The starting design is a 63-residue minibinder that lays two helices against a largely helical face of its target, a SUKH-4 family immunity protein from Streptomyces sp. ISL-12. Every structure and change in binding described here is computed, not measured in the lab.

Target sequence: MRRAGLGSDEVELLSERGLPEDVHRMFVRNADRELELAESPATGPLVFLGDFEDGVNSYYLSKTDGSVWMKKGYADEQSSFIRVNTSLNSLQRILYIWELFVCSGVHEEDDLYDSLVERTVAAAEDADPEVFEDEEGWWPRVFEEVELGVLAPE

Starting binder sequence: SILELFAFLLEFLIALMEKLEEEDDDDDDDDDDLEEKIFEVFDTMFEVLELYLDYVEENYNPQ

Computed backbone of the complex, before any changes:
Amino acid sequence: MRRAGLGSDEVELLSERGLPEDVHRMFVRNADRELELAESPATGPLVFLGDFEDGVNSYYLSKTDGSVWMKKGYADEQSSFIRVNTSLNSLQRILYIWELFVCSGVHEEDDLYDSLVERTVAAAEDADPEVFEDEEGWWPRVFEEVELGVLAPE
Amino acid sequence: SILELFAFLLEFLIALMEKLEEEDDDDDDDDDDLEEKIFEVFDTMFEVLELYLDYVEENYNPQ
């Protein structure tokens, strides 16, 4: 199977040991859109990776520098892209960090929830510090929703 | 295997959290120690994950 803009080693990693099919709504593969191409003046050429939650927002990989972008799809007649991660590798790290957090079984009603979320955010920030510098960035806003229990493990 | 290590750490963490929930608060000092252990195990899970992912990266992206 050939994937646009990626080397064969990266394709094997993503296919066998990379991104899971469904990281508890945080990342969901979409086979119907696999390798779908996009482009924006701000980002250059992009290739589809998967959906965030219900697919209104979608992850894309930059073919130019390997950074990861979110296409925010709720805007009226246009979409905007916001940077998610500096690399596919750091996206993968954050998704696995989230997977471990969810697998811990913590619920938003637990006394320790806020503390465990804080430690999860610290680990995610360590994986890609640059994308946490702006509190209006993608991951800071996502983890704010986790802290508030809006996007909590079930 | 590394997956077995993750499974062990997760089971241990869950057991610690269940123990914290089960205790009537007869001894508040013991609760603080248990919480600290929970945080240590939780942090350890992420450290093990990071080491694993560093290894995978080195084998798929040699310099």

Along the binder's first helix, F6, L10, L13 and L20 cover a strip formed by target L100, C103, S104 and L112. On the second helix, F39, F42, F46, L49 and L53 make a hydrophobic ridge running from target L112 to Y96. Beside it, binder D43 forms a salt bridge with target R119, and binder D54 and E57 pair with target R93. Each new design is made from the best one so far, called the reference, and compared with it.

## Design 1

Combining L20F, F39R and E57M is predicted to impair binding. In the reference, binder L20 touches target L112, binder F39 lies across target L112, S115, L116 and R119, and binder E57 pairs with target R93. The variant cannot be placed reliably, but a positive charge near target R119 and the loss of a salt bridge are plausible costs.

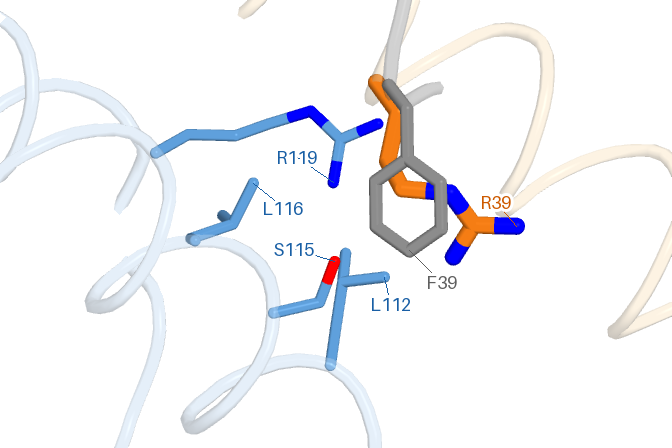
F39R, with the old side chain in gray, the new one in orange, and target L112, S115, L116 and R119 in blue. The close-ups each come from a single predicted structure, whose polar contacts are dashed; the text goes by what most predictions agree on, which may be fewer bonds.

## Design 2

F42T, F46L and Y60G versus the reference: a large predicted advantage to the reference. Binder F42 normally meets target F101, L116 and R119, binder F46 meets target I97, L100, T120 and A123, and binder Y60 rests on target D9, E12 and L13. The variant's pose is uncertain. Removing three aromatic rings may cost too much packing, though no single mutation can be blamed.

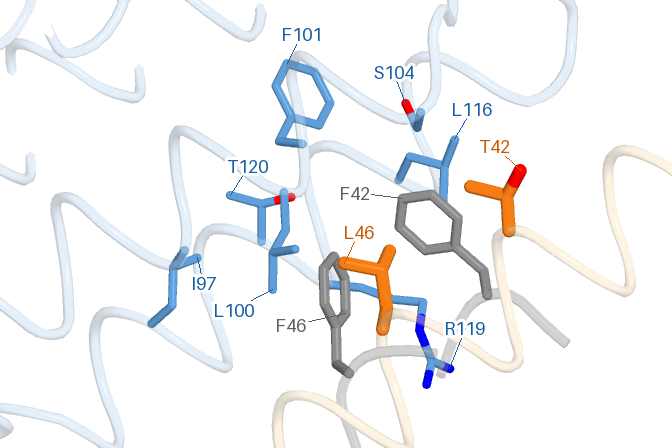
F46L and F42T among target I97, L100, F101, L116 and R119.

## Design 3

Here L10W, L53I and E57F are examined, and modelled binding falls sharply. In the reference, binder L10 sits against target C103 and S104, binder L53 against target R93 and Y96, and binder E57 bridges to that same arginine. No dependable pose emerges, so crowding by the tryptophan and loss of the charge pair are only possible explanations.

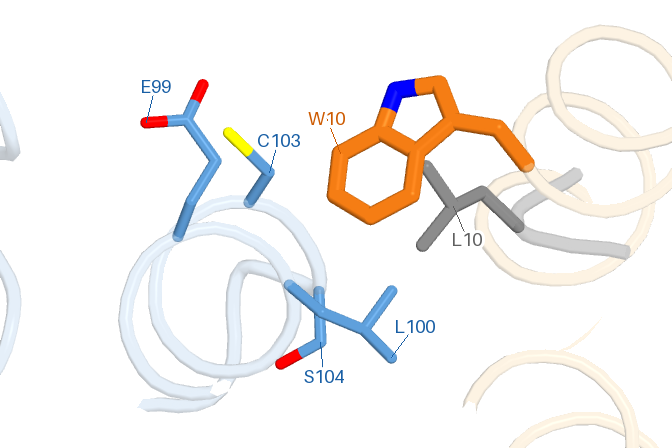
L10W beside target E99, L100, C103 and S104.

## Design 4

I'd call F46L on its own a predicted winner. In the middle of the second helix, leucine keeps the contacts with target I97, L100 and A123 while giving up T120. Elsewhere, binder M17 reaches target L112, and binder F42 gains target L100 as binder L49 loses it. A smaller side chain that is still hydrophobic may let the helices settle more comfortably. This design becomes the reference, although F46L also belonged to the losing combination in Design 2.

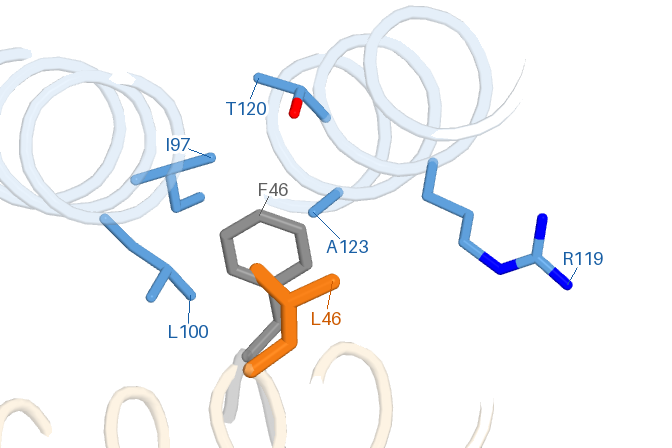
F46L among target I97, L100, R119, T120 and A123.

## Design 5

Together, Y52H, D54A and N59D are expected to weaken binding greatly. Binder positions 52 and 59 make no lasting contact with the target before or after. Alanine at 54 removes a salt bridge to target R93, which binder E50 now pairs with. That replacement may be a poor substitute, though the other two mutations could also contribute.

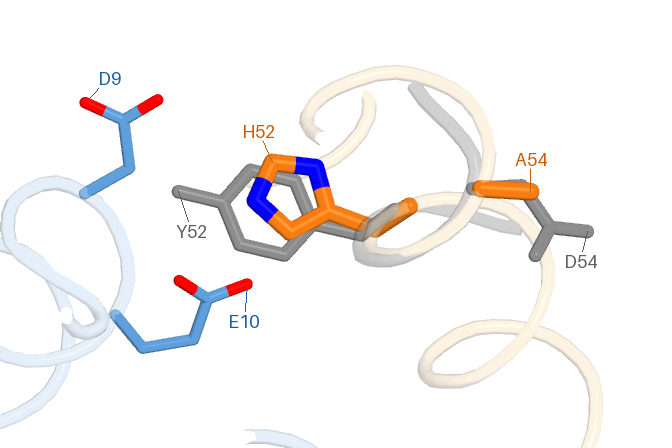
Y52H and D54A with target D9 and E10, the old binder superposed on the new pose.

## Design 6

L46E versus the reference: the prediction favors the reference by a wide margin. Where leucine nestles against target I97, L100 and A123, glutamate only grazes target L100, R119, T120 and A123. The binder shifts, bringing its Y52 onto target L14. The likely cause is the cost of taking a charge out of water and placing it on a hydrophobic patch.

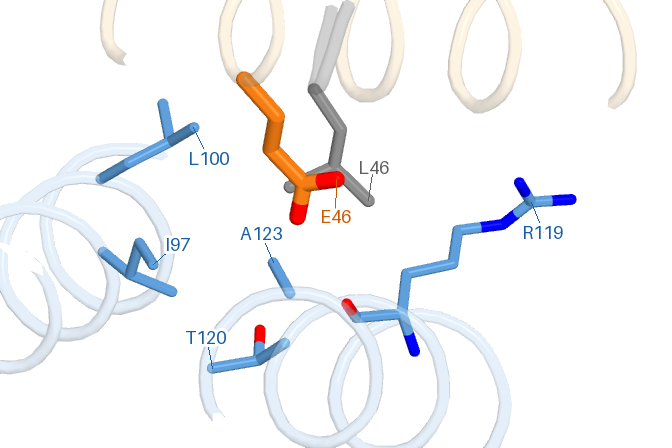
L46E with target I97, L100, R119, T120 and A123.

## Design 7

This design tests L20Y, F42I and Y60M, and computed binding is much diminished. The reference has binder L20 on target L112, binder Y60 on target S15, and binder F42 among target L100, F101, L116 and R119. Isoleucine may be too short to replace that ring, but without a trustworthy pose the cause stays open.

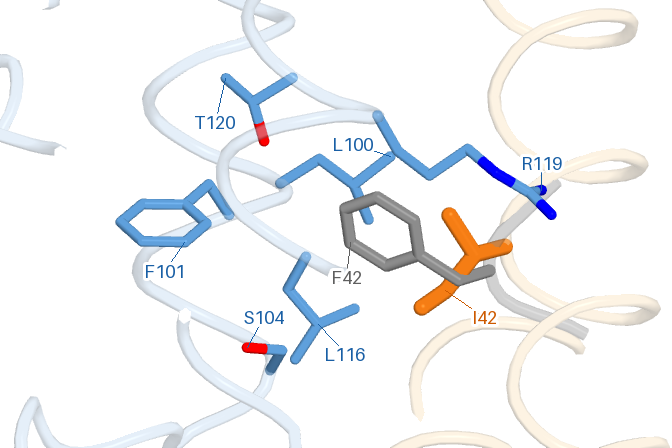
F42I among target L100, F101, L116 and R119.

## Design 8

I'd call L49I neutral for predicted binding. Leucine contacts target Y96 and I97, whereas isoleucine contacts target Y96 and L100. Binder Y60 also gains a hydrogen bond to the backbone of target E12. The two isomers seem to trade one hydrophobic contact for another, and the reference keeps L49.

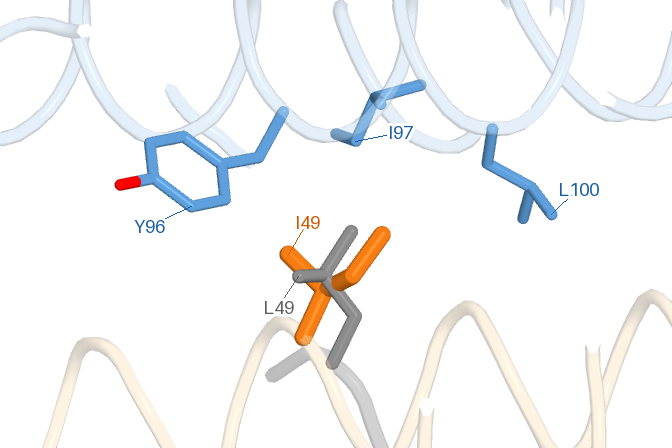
L49I beside target Y96, I97 and L100.

## Design 9

The set I38V, F42L and E57D is predicted to impair binding severely. Each mutation trims a side chain that touches the target: I38 at target L112, F42 around target F101 and L116, and E57 at target R93. These swaps preserve chemical character but may sacrifice reach. The variant's placement is too uncertain to confirm this.

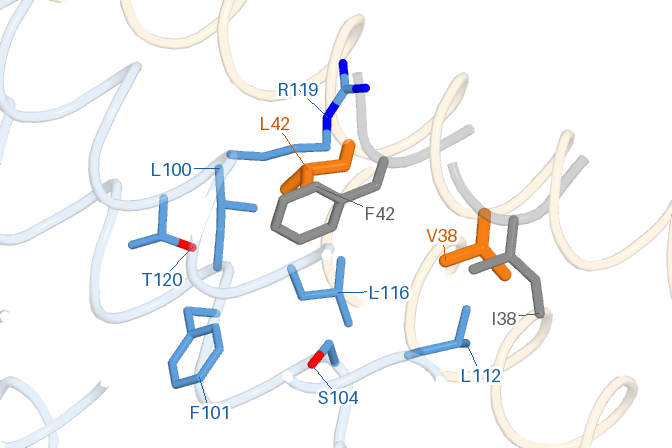
F42L and I38V with target L100, F101, L112, L116 and R119.

## Design 10

F6L, D54G and N59S versus the reference: the reference has the advantage in modelled binding. Binder position 6 loses its faint touch on target L100, and position 59 stays out of steady contact. As in Design 5, binder D54's salt bridge to target R93 disappears and binder E50 steps in. Binder L49 gains target L100, but binder L46 loses it and binder M17 leaves target L112. Glycine may also loosen the helix.

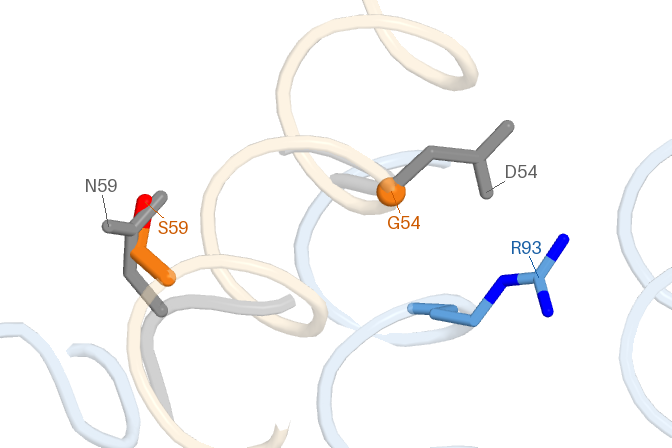
D54G and N59S with target R93.

## Design 11

Here L49W is examined, and predicted binding drops steeply. Leucine touches both target Y96 and I97, while tryptophan retains only Y96. Since isoleucine is tolerated here, the site seems to suit a medium aliphatic side chain better than a bulky ring.

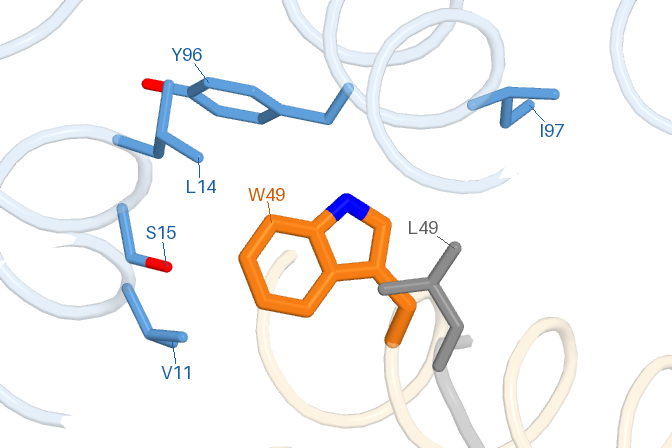
L49W with target V11, L14, S15, Y96 and I97.

## Design 12

I'd call L46D a heavy loser in computed binding. It puts a short, charged side chain where leucine meets target I97, L100 and A123, and no convincing pose results. Taken with L46E, this suggests that the patch cannot compensate for burying an acid.

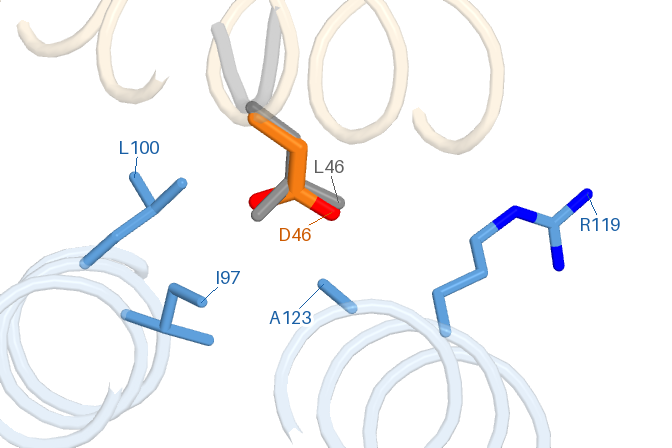
L46D with target I97, L100, R119 and A123, the variant superposed on the earlier design's pose.

## Design 13

Together, E35A, F42L and E57D are expected to weaken binding greatly. In the reference, binder E35 leans on target L112, binder F42 spans target L100, F101, L116 and R119, and binder E57 pairs with target R93. The new contacts cannot be read with confidence. Design 9 shares F42L and E57D, which casts suspicion on that pair without separating them.

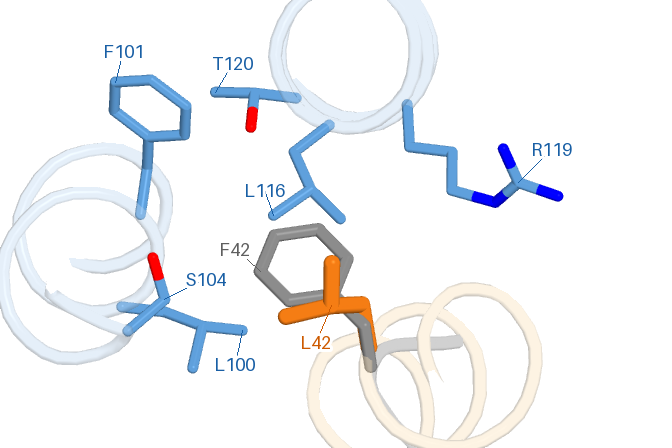
F42L with target L100, F101, L116 and R119, the variant overlaid on the earlier design's pose.

## Design 14

E57A versus the reference: a predicted tie. Alanine gives up the salt bridge and only brushes target N89 and R93, while binder Y60 picks up target R17. The bridge therefore looks dispensable. This points toward F42L in Designs 9 and 13, although aspartate at 57 need not behave like alanine. The reference keeps E57.

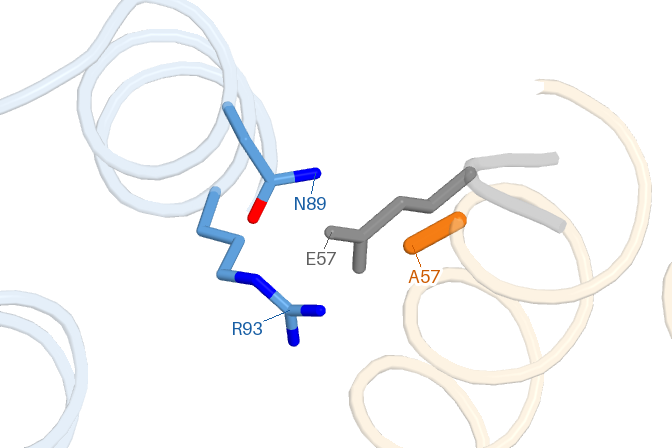
E57A beside target N89 and R93.

## Design 15

This design tests L3R, F6Y and E50K, and modelled binding is enhanced. Binder position 3 still has no stable contact, and position 6 still just skims target L100. The visible change is at binder position 50, where a glutamate close to target D126 becomes a lysine that forms a salt bridge with it. Turning repulsion into attraction is the likeliest explanation, though E50K is not tested alone. All three mutations carry forward.

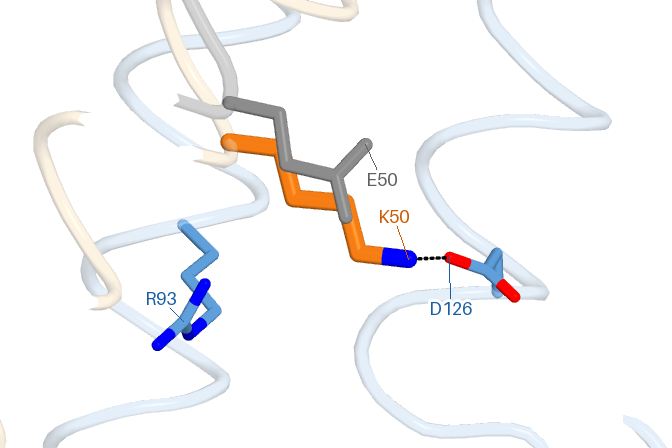
E50K with target R93 and D126.

## Design 16

I'd call E21Y with F39E a winner for predicted binding. On the first helix, E21 has no steady partner in the reference. Tyrosine there lies against the target loop residues V106, H107 and D110, hydrogen bonding to D110 and the backbone of H107. At binder position 39, glutamate keeps target L112 and R119, loses L116, and hydrogen bonds to S115.

Meanwhile, binder L10 and L20 lose target C103 and L112 respectively, and binder E35 trades the nearby like charge of target D111 for that of D110. The new loop contacts and hydrogen bonds plausibly outweigh the lost packing, but the credit cannot be divided. Both mutations are kept.

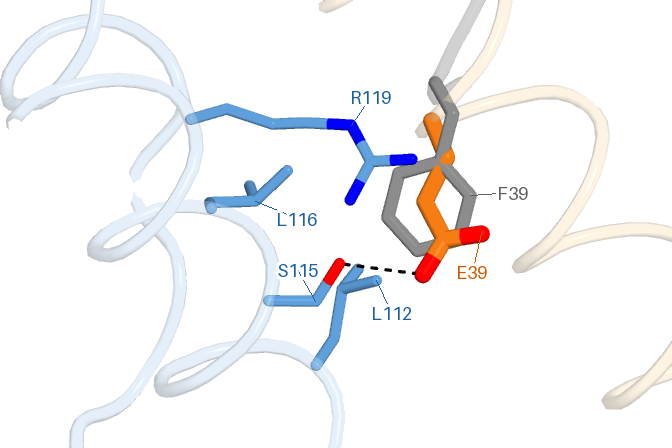
F39E beside target L112, S115, L116 and R119.

## The final design and what the target wants

Design 16 is the best overall and is predicted to bind far better than the start. It carries L3R, F6Y, E21Y, F39E, F46L and E50K.

Final binder sequence: SIRELYAFLLEFLIALMEKLYEEDDDDDDDDDDLEEKIEEVFDTMLEVLKLYLDYVEENYNPQ

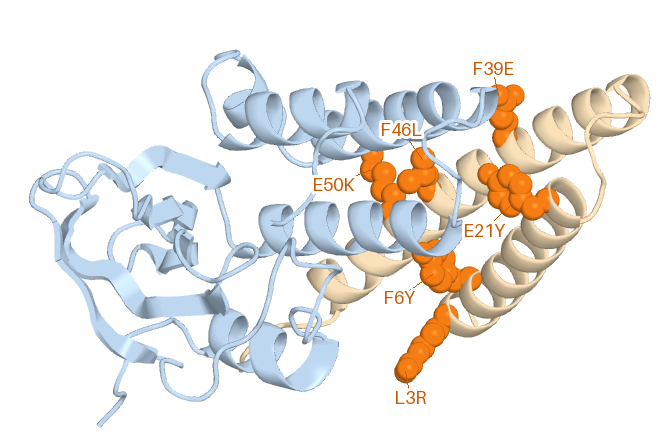
The final complex, with the target in pale blue, the binder in pale orange, and side chains that differ from the start as orange spheres.

The predictions favor a hydrophobic core of well-matched sizes on the binder's second helix: leucine at 46 against target I97, L100 and A123, and leucine or isoleucine at 49 against target Y96. Phenylalanine at binder position 42, by target F101 and L116, also looks worth keeping. Every design that replaces it fares far worse, though each carries other mutations too.

Around that core, the predictions favor complementary polar groups. Binder D43 pairs with target R119, binder K50 with target D126, and binder D54 with target R93, while binder E57 can give way to alanine. Binder Y21 on the target loop and binder E39 by target S15's distant counterpart on this face, S115, are favored as a pair.

The clearest things to avoid in the binder are an acid at 46 and tryptophan at 49. On the weaker evidence of combined mutations, the predictions also discourage shrinking F42 or removing the acid at 54.